Engineer: The target is a DUF86 domain-containing protein from unclassified Elusimicrobiota: MLDRERILAKSGELERYLKELDEVFPANIEEYKKIEKKRSCERILQLIIECLIDIAKLFVKNLRLGIPSGENDLLKKLSEAKVLSASSAAALQSMRGFRNILIHDYADVDDALVFKYVMENSGDFDKIRREFLEFLKNGK

The starting nanobody is: EVQLVESGGGLVQAGGSLRLFCAASGFTIDDDDLAWLRQAPGKRREWVALIDNVGFKFYADSVKDRFTISRDNAKNTVSLQMNSLKPEDTAIYFCARIDDNNNMLWGQGTQVTVSS

Here is the predicted structure of the unmutated complex.
């Protein structure tokens, strides 16, 4: 009961971040290289990925899949329980690794890497969100 | 004692190859993300490559298709194969581990020098 409200609240946060990314993310790399665009996009992208991981954590707890040993075990448990499709679970696992590049400000991040990552993977953010909500609707 | 120790650095001519190794001790790398970073003289440190705990890999665009990161959990090591080296690749290369709480552990670094 309580976990359902938290999952829906986190999904709402995710929707806001997705909208913000869509509004800020430029169509070309030259506009992206402007420092304000780069930093805004990196931060919003980090928030999106963290929100997806938070929703994953709520599902593992809500479904009583055991205490995960870490984020990797978390995503394995979700895939085995079929909360996410295999492709979406793999995408989320990949996003978790990419997030580590974004969160450590002791090293510069390649502009082209981040720009291309958003271009190639942004469809997966909403796909994963939809799969989470579909499971919540049907997997009581 | 928990540490990472890099090896395999050295001097190489442009177009050449090197393989860096990083050995972990005092912990097992199985659940960690592993990375190589580099710092050229007078430059900020930059990400080179990351391999997550299940094998997904990310590369800086400047090294993509030339460098390959690999992990061997059984030997508790991560490696970086560097092909088609350029003078711009000259740097101190650091191994790093990112744990489940996003804390980094760093190695001491190994020098790679690419002469033209």

How does it sit?

Analyst: All structures and outcomes here are computed, not measured. Numbering is sequential along each chain, not an antibody scheme. The binder's CDR2 lies along the target's helical stretch from Ala90 to Ile101, and CDR3 reaches target Gly70 and His104. In CDR1, Asp33 forms a salt bridge with target Arg96, while framework Arg44 and Asp61 pair with target Asp108 and Lys116.

Engineer: What comes of Leu50 to Tyr with Phe56 to Gln, in CDR2?

Analyst: The pair is predicted to bind far more tightly and becomes the running best. Tyr50 retains leucine's packing against target Gly97 and Ile101 and adds a hydrogen bond to Asn100. Binder Gln56 trades some packing for a bond to the target's Ala90 backbone. Either polar group could be responsible.

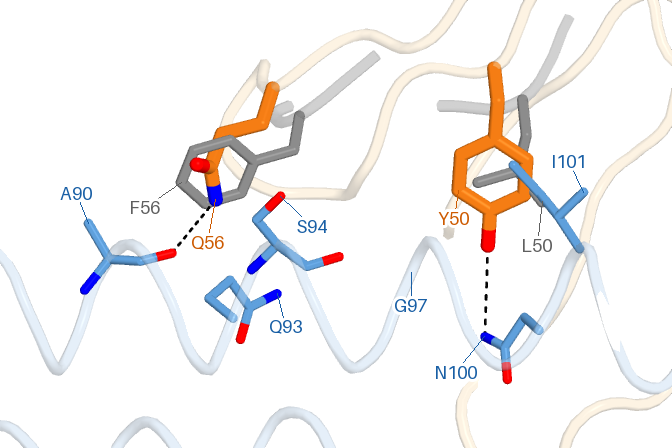
Leu50 to Tyr and Phe56 to Gln near target Ala90 and Asn100, with old side chains gray, new ones orange and target residues blue. Only one of the repeated predictions is pictured each time, with dashes for its possible hydrogen bonds; the discussion ignores those that don't recur across predictions.

Engineer: And Phe58 to Leu, nearby?

Analyst: This replacement is predicted to be beneficial and is carried forward. Leucine loses target Ser94 but still meets Phe98, Ile101 and Tyr117. A smaller side chain may fit that hydrophobic patch more comfortably.

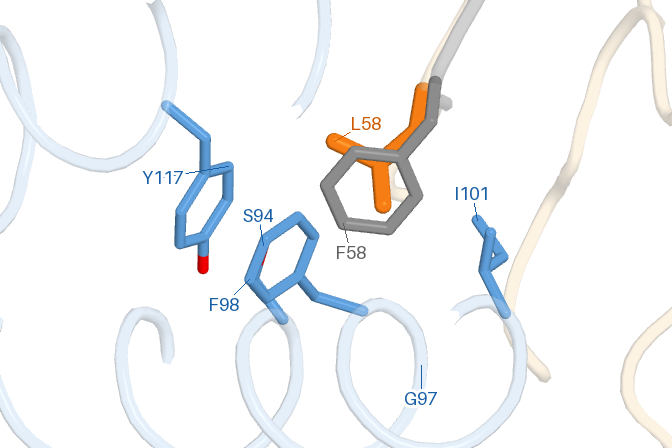
Phe58 to Leu beside target Phe98, Ile101 and Tyr117.

Engineer: Asn53 to Asp with Gln56 to Phe?

Analyst: That is expected to be a much weaker binder, so it is dropped. Position 53 switches its hydrogen bond from target Gln93 to Asn72, and phenylalanine cannot supply the bond to target Ala90, a plausible cost.

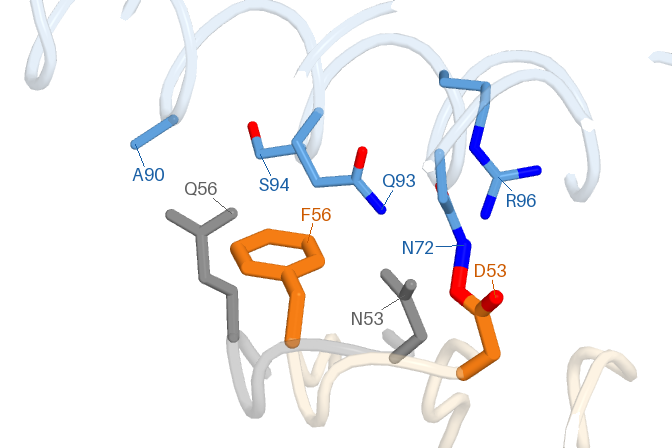
Asn53 to Asp and Gln56 to Phe near target Asn72, Ala90 and Gln93.

Engineer: What about Asp33 to Asn, Asn53 to Tyr and Leu58 to Ile?

Analyst: They are predicted to be deleterious, and the running best stands. Neutral Asn33 loses the salt bridge to target Arg96, Tyr53 bonds to the target's Asn72 backbone instead of Gln93, and Ile58 leaves target Tyr117. Their separate effects are unclear.

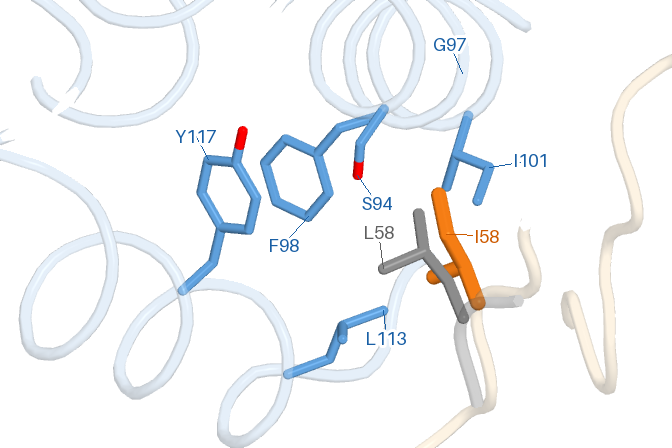
Leu58 to Ile among target Phe98, Ile101, Leu113 and Tyr117.

Engineer: Asp33 to Thr, plus Asp100 to Phe and Asn101 to Arg in CDR3?

Analyst: This variant is far less likely to bind, by the model, and is discarded. It has no reliable placement. Binder Asp100 had bonded to the target backbone from Glu71 to Asp73, so removing it along with Asp33 may cost two anchors.

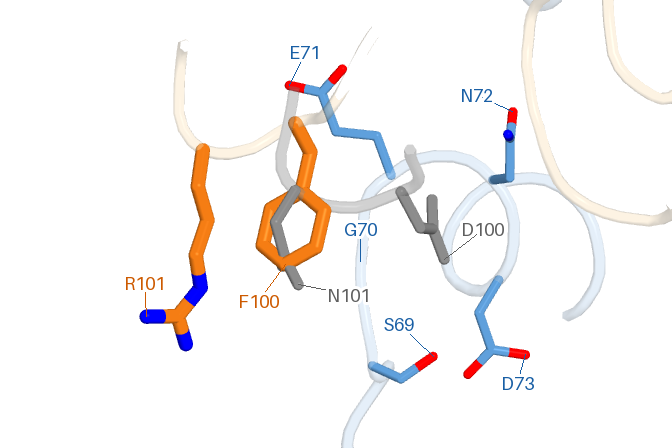
Asp100 to Phe and Asn101 to Arg, overlaid on the earlier pose near target Ser69 to Asp73.

Engineer: Gln56 to Leu, Ile98 to Asn and Met104 to Tyr?

Analyst: Predicted binding is much weaker, so none is kept. Previously Gln56 bonded to target Ala90, Met104 rested against target Tyr106, and Ile98 only grazed the surface. The new complex is too uncertain to show which matters.

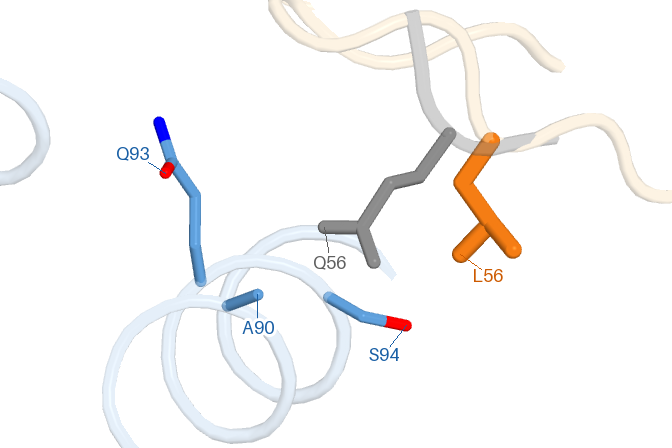
Gln56 to Leu near target Ala90, Gln93 and Ser94.

Engineer: Asp33 to Ala with Tyr50 to Arg?

Analyst: This round is predicted to be strongly deleterious and is set aside. No dependable pose emerges. Removing the partner of target Arg96 while putting positive charge where tyrosine packed may be electrostatically unfavorable.

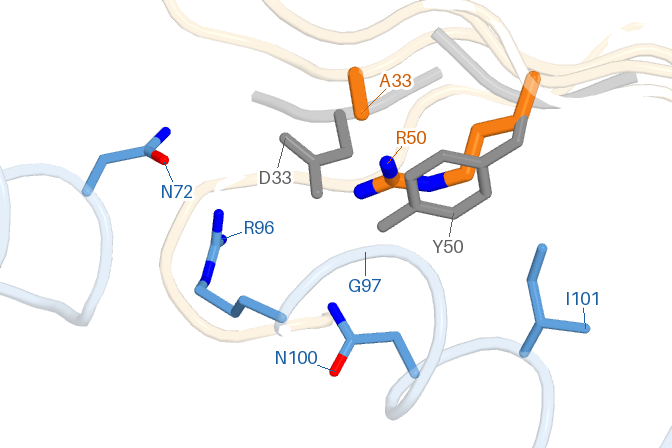
Asp33 to Ala and Tyr50 to Arg near target Arg96, Asn100 and Ile101.

Engineer: Leu58 to Phe, Ile98 to Met and Asp100 to His?

Analyst: The model expects a far weaker binder, leaving the running best unchanged. His100 touches target Ser69 and Gly70 but lacks aspartate's backbone bonds. Met98 remains peripheral, and Phe58 undoes an earlier gain, so histidine may not bear the whole cost.

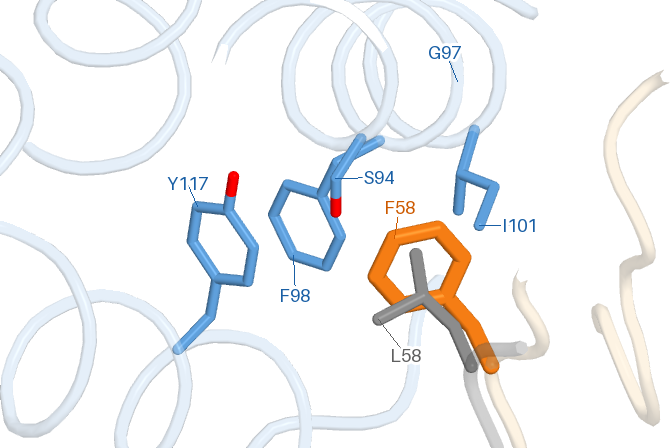
Leu58 to Phe beside target Ser94, Phe98 and Tyr117.

Engineer: Asp52 to Glu with Asn53 to Tyr, in CDR2?

Analyst: The pair is predicted to bind more weakly and is dropped. Both larger side chains lean on target Gln93, but binder Gln56 loses its bond to target Ala90, and Leu58 parts from target Tyr117. The bulk may displace the loop.

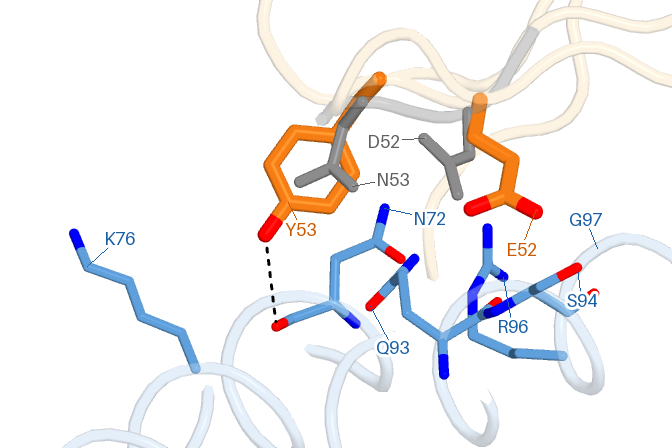
Asp52 to Glu and Asn53 to Tyr near target Asn72 and Gln93.

Engineer: Asp52 to Gly with Asn102 to Trp?

Analyst: By the model, binding is much less likely, and neither is retained. Gly52 makes no lasting contact. Trp102 gains packing against target Arg99 and Ile103, but binder Tyr50 and Gln56 lose their hydrogen bonds, apparently a poor exchange.

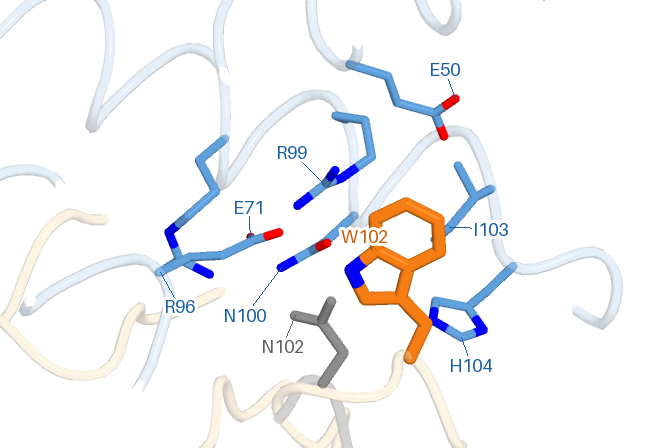
Asn102 to Trp near target Arg99 and Ile103.

Engineer: Asn53 to Ser with Leu58 to Phe?

Analyst: These are predicted to be deleterious, so the running best holds. Ser53 bonds to target Asn72 and Gln93, while Tyr50 loses packing against target Asn100. Restoring the less favored Phe58 could explain the decline.

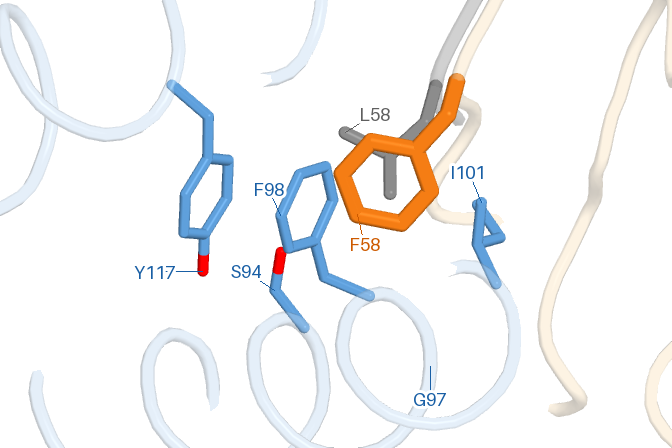
Leu58 to Phe near target Phe98, Ile101 and Tyr117.

Engineer: Asp31 to Arg, Asn53 to Trp and Met104 to Glu, one in each CDR?

Analyst: Together they are expected to make a stronger binder, the new running best. Arg31 keeps the backbone bond to target Asn72 and adds a salt bridge to Asp73, despite the target's positive Lys76 nearby. Trp53 spreads across target Asn72, Lys76 and Gln93. Glu104 exchanges packing against target Tyr106 for a hydrogen bond to His104. The credit cannot be divided.

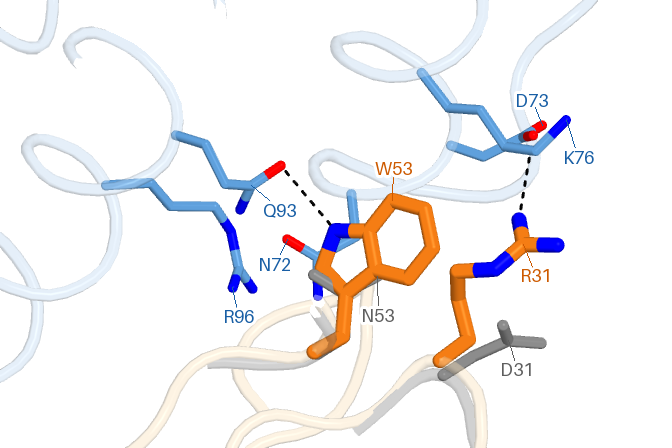
Asp31 to Arg and Asn53 to Trp near target Asn72, Asp73, Lys76 and Gln93.

Engineer: Leu58 to Met with Asp100 to Asn?

Analyst: That variant is predicted to bind far more weakly and is discarded. Met58 loses target Tyr117. Of aspartate's hydrogen bonds spanning target Ser69 to Asp73, asparagine retains only that to Asn72. Backbone amides at the start of a helix generally welcome negative charge, which may be why a similar shape is not enough.

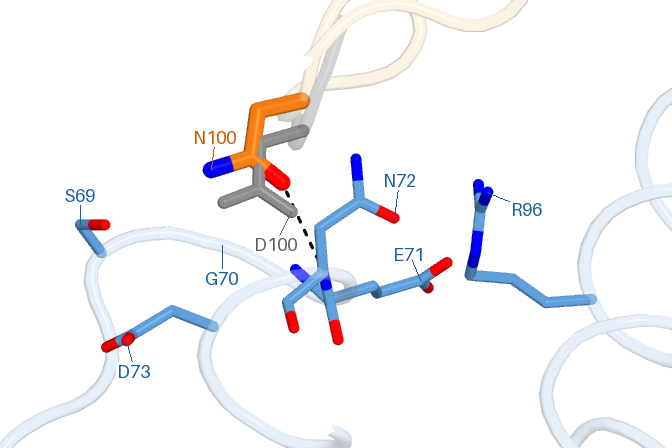
Asp100 to Asn beside target Ser69 to Asp73.

Engineer: Arg31 to Lys, Asp52 to Ser and Asp99 to Met?

Analyst: The prediction is strongly deleterious, and none goes forward. Arg31 had paired with target Asp73, and the Asp99 backbone with target Arg96, while Asp52 made little contact. Without a trustworthy new pose, the cause stays open.

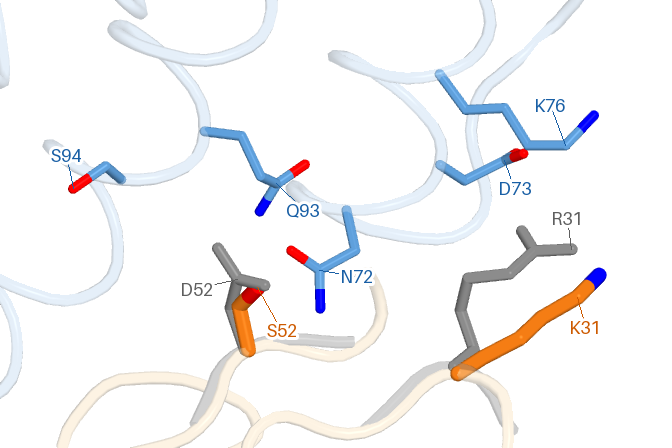
Arg31 to Lys and Asp52 to Ser, overlaid on the earlier pose near target Asp73 and Gln93.

Engineer: Tyr59 to His alone?

Analyst: It is predicted to be neutral, so tyrosine stays. Either ring at this CDR2 position merely brushes target Leu113, consistent with a minor role.

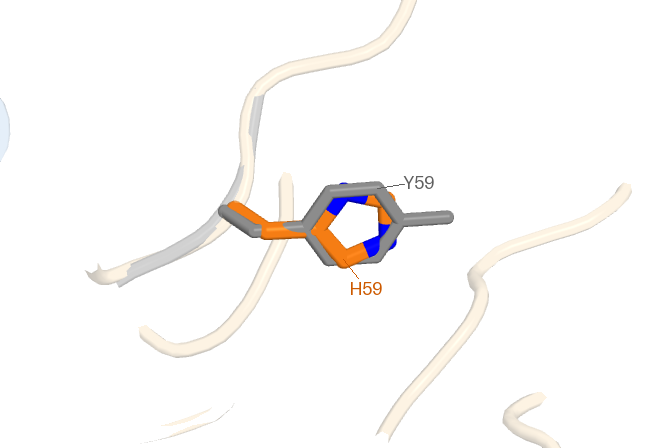
Tyr59 to His, with no target residue close enough to draw.

Engineer: Trp53 to Gln?

Analyst: A much weaker binder is expected, so tryptophan remains. Glutamine holds target Asn72 but loses Lys76 and Gln93, and binder Arg31 loses its salt bridge. The broad ring may both cover this surface and steady CDR1.

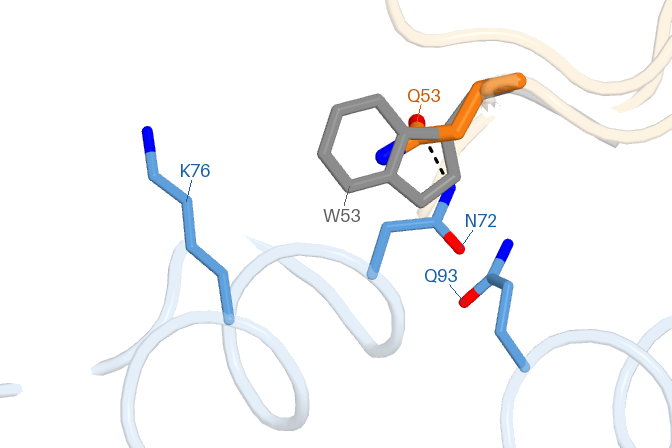
Trp53 to Gln near target Asn72, Lys76 and Gln93.

Engineer: Gln56 to Leu by itself?

Analyst: It is predicted to bind far more weakly and is not adopted. Leucine lies against target Gln93 and Ser94 but cannot bond to Ala90, and binder Leu58 loses target Tyr117. Glutamine's amide may hold CDR2 in position.

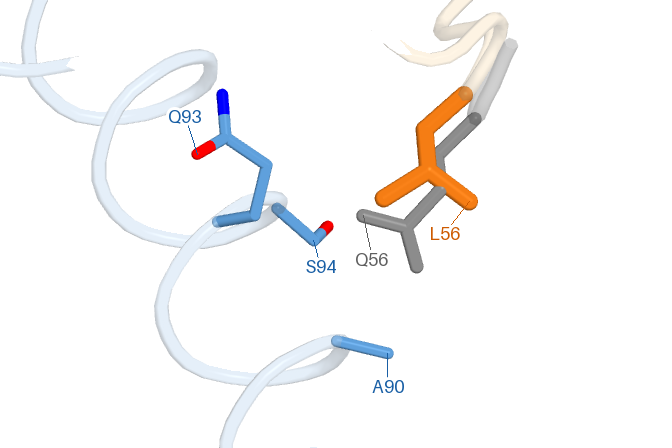
Gln56 to Leu beside target Ala90, Gln93 and Ser94.

Engineer: Where does that leave the design?

Analyst: The overall best carries Asp31 to Arg, Leu50 to Tyr, Asn53 to Trp, Phe56 to Gln, Phe58 to Leu and Met104 to Glu. It has a confidently modelled interface and is predicted to bind far more tightly than the start: EVQLVESGGGLVQAGGSLRLFCAASGFTIDRDDLAWLRQAPGKRREWVAYIDWVGQKLYADSVKDRFTISRDNAKNTVSLQMNSLKPEDTAIYFCARIDDNNNELWGQGTQVTVSS

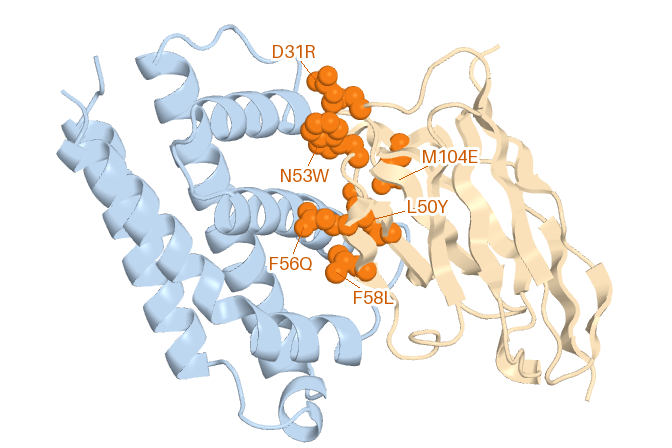
The final complex, with the target pale blue, the binder pale orange and changed side chains as orange spheres.

Engineer: What does this target want from a binder?

Analyst: The predictions favor a broad aromatic at binder position 53, an amide at 56 reaching the target's Ala90 backbone, and leucine at 58 against target Phe98, Ile101 and Tyr117. Single replacements support each of these.

From combined replacements only, they also favor Asp100 at the target helix beginning at Glu71, Asp33 opposite target Arg96, Tyr50 bonding to target Asn100, Arg31 beside target Asp73 and Glu104 beside target His104. The framework contacts around target Asp108 persist but are never varied. The predictions argue against neutralizing binder Asp33 or Asp100, shrinking Trp53, or trading the hydrogen bonds of Tyr50 and Gln56 for hydrophobic bulk.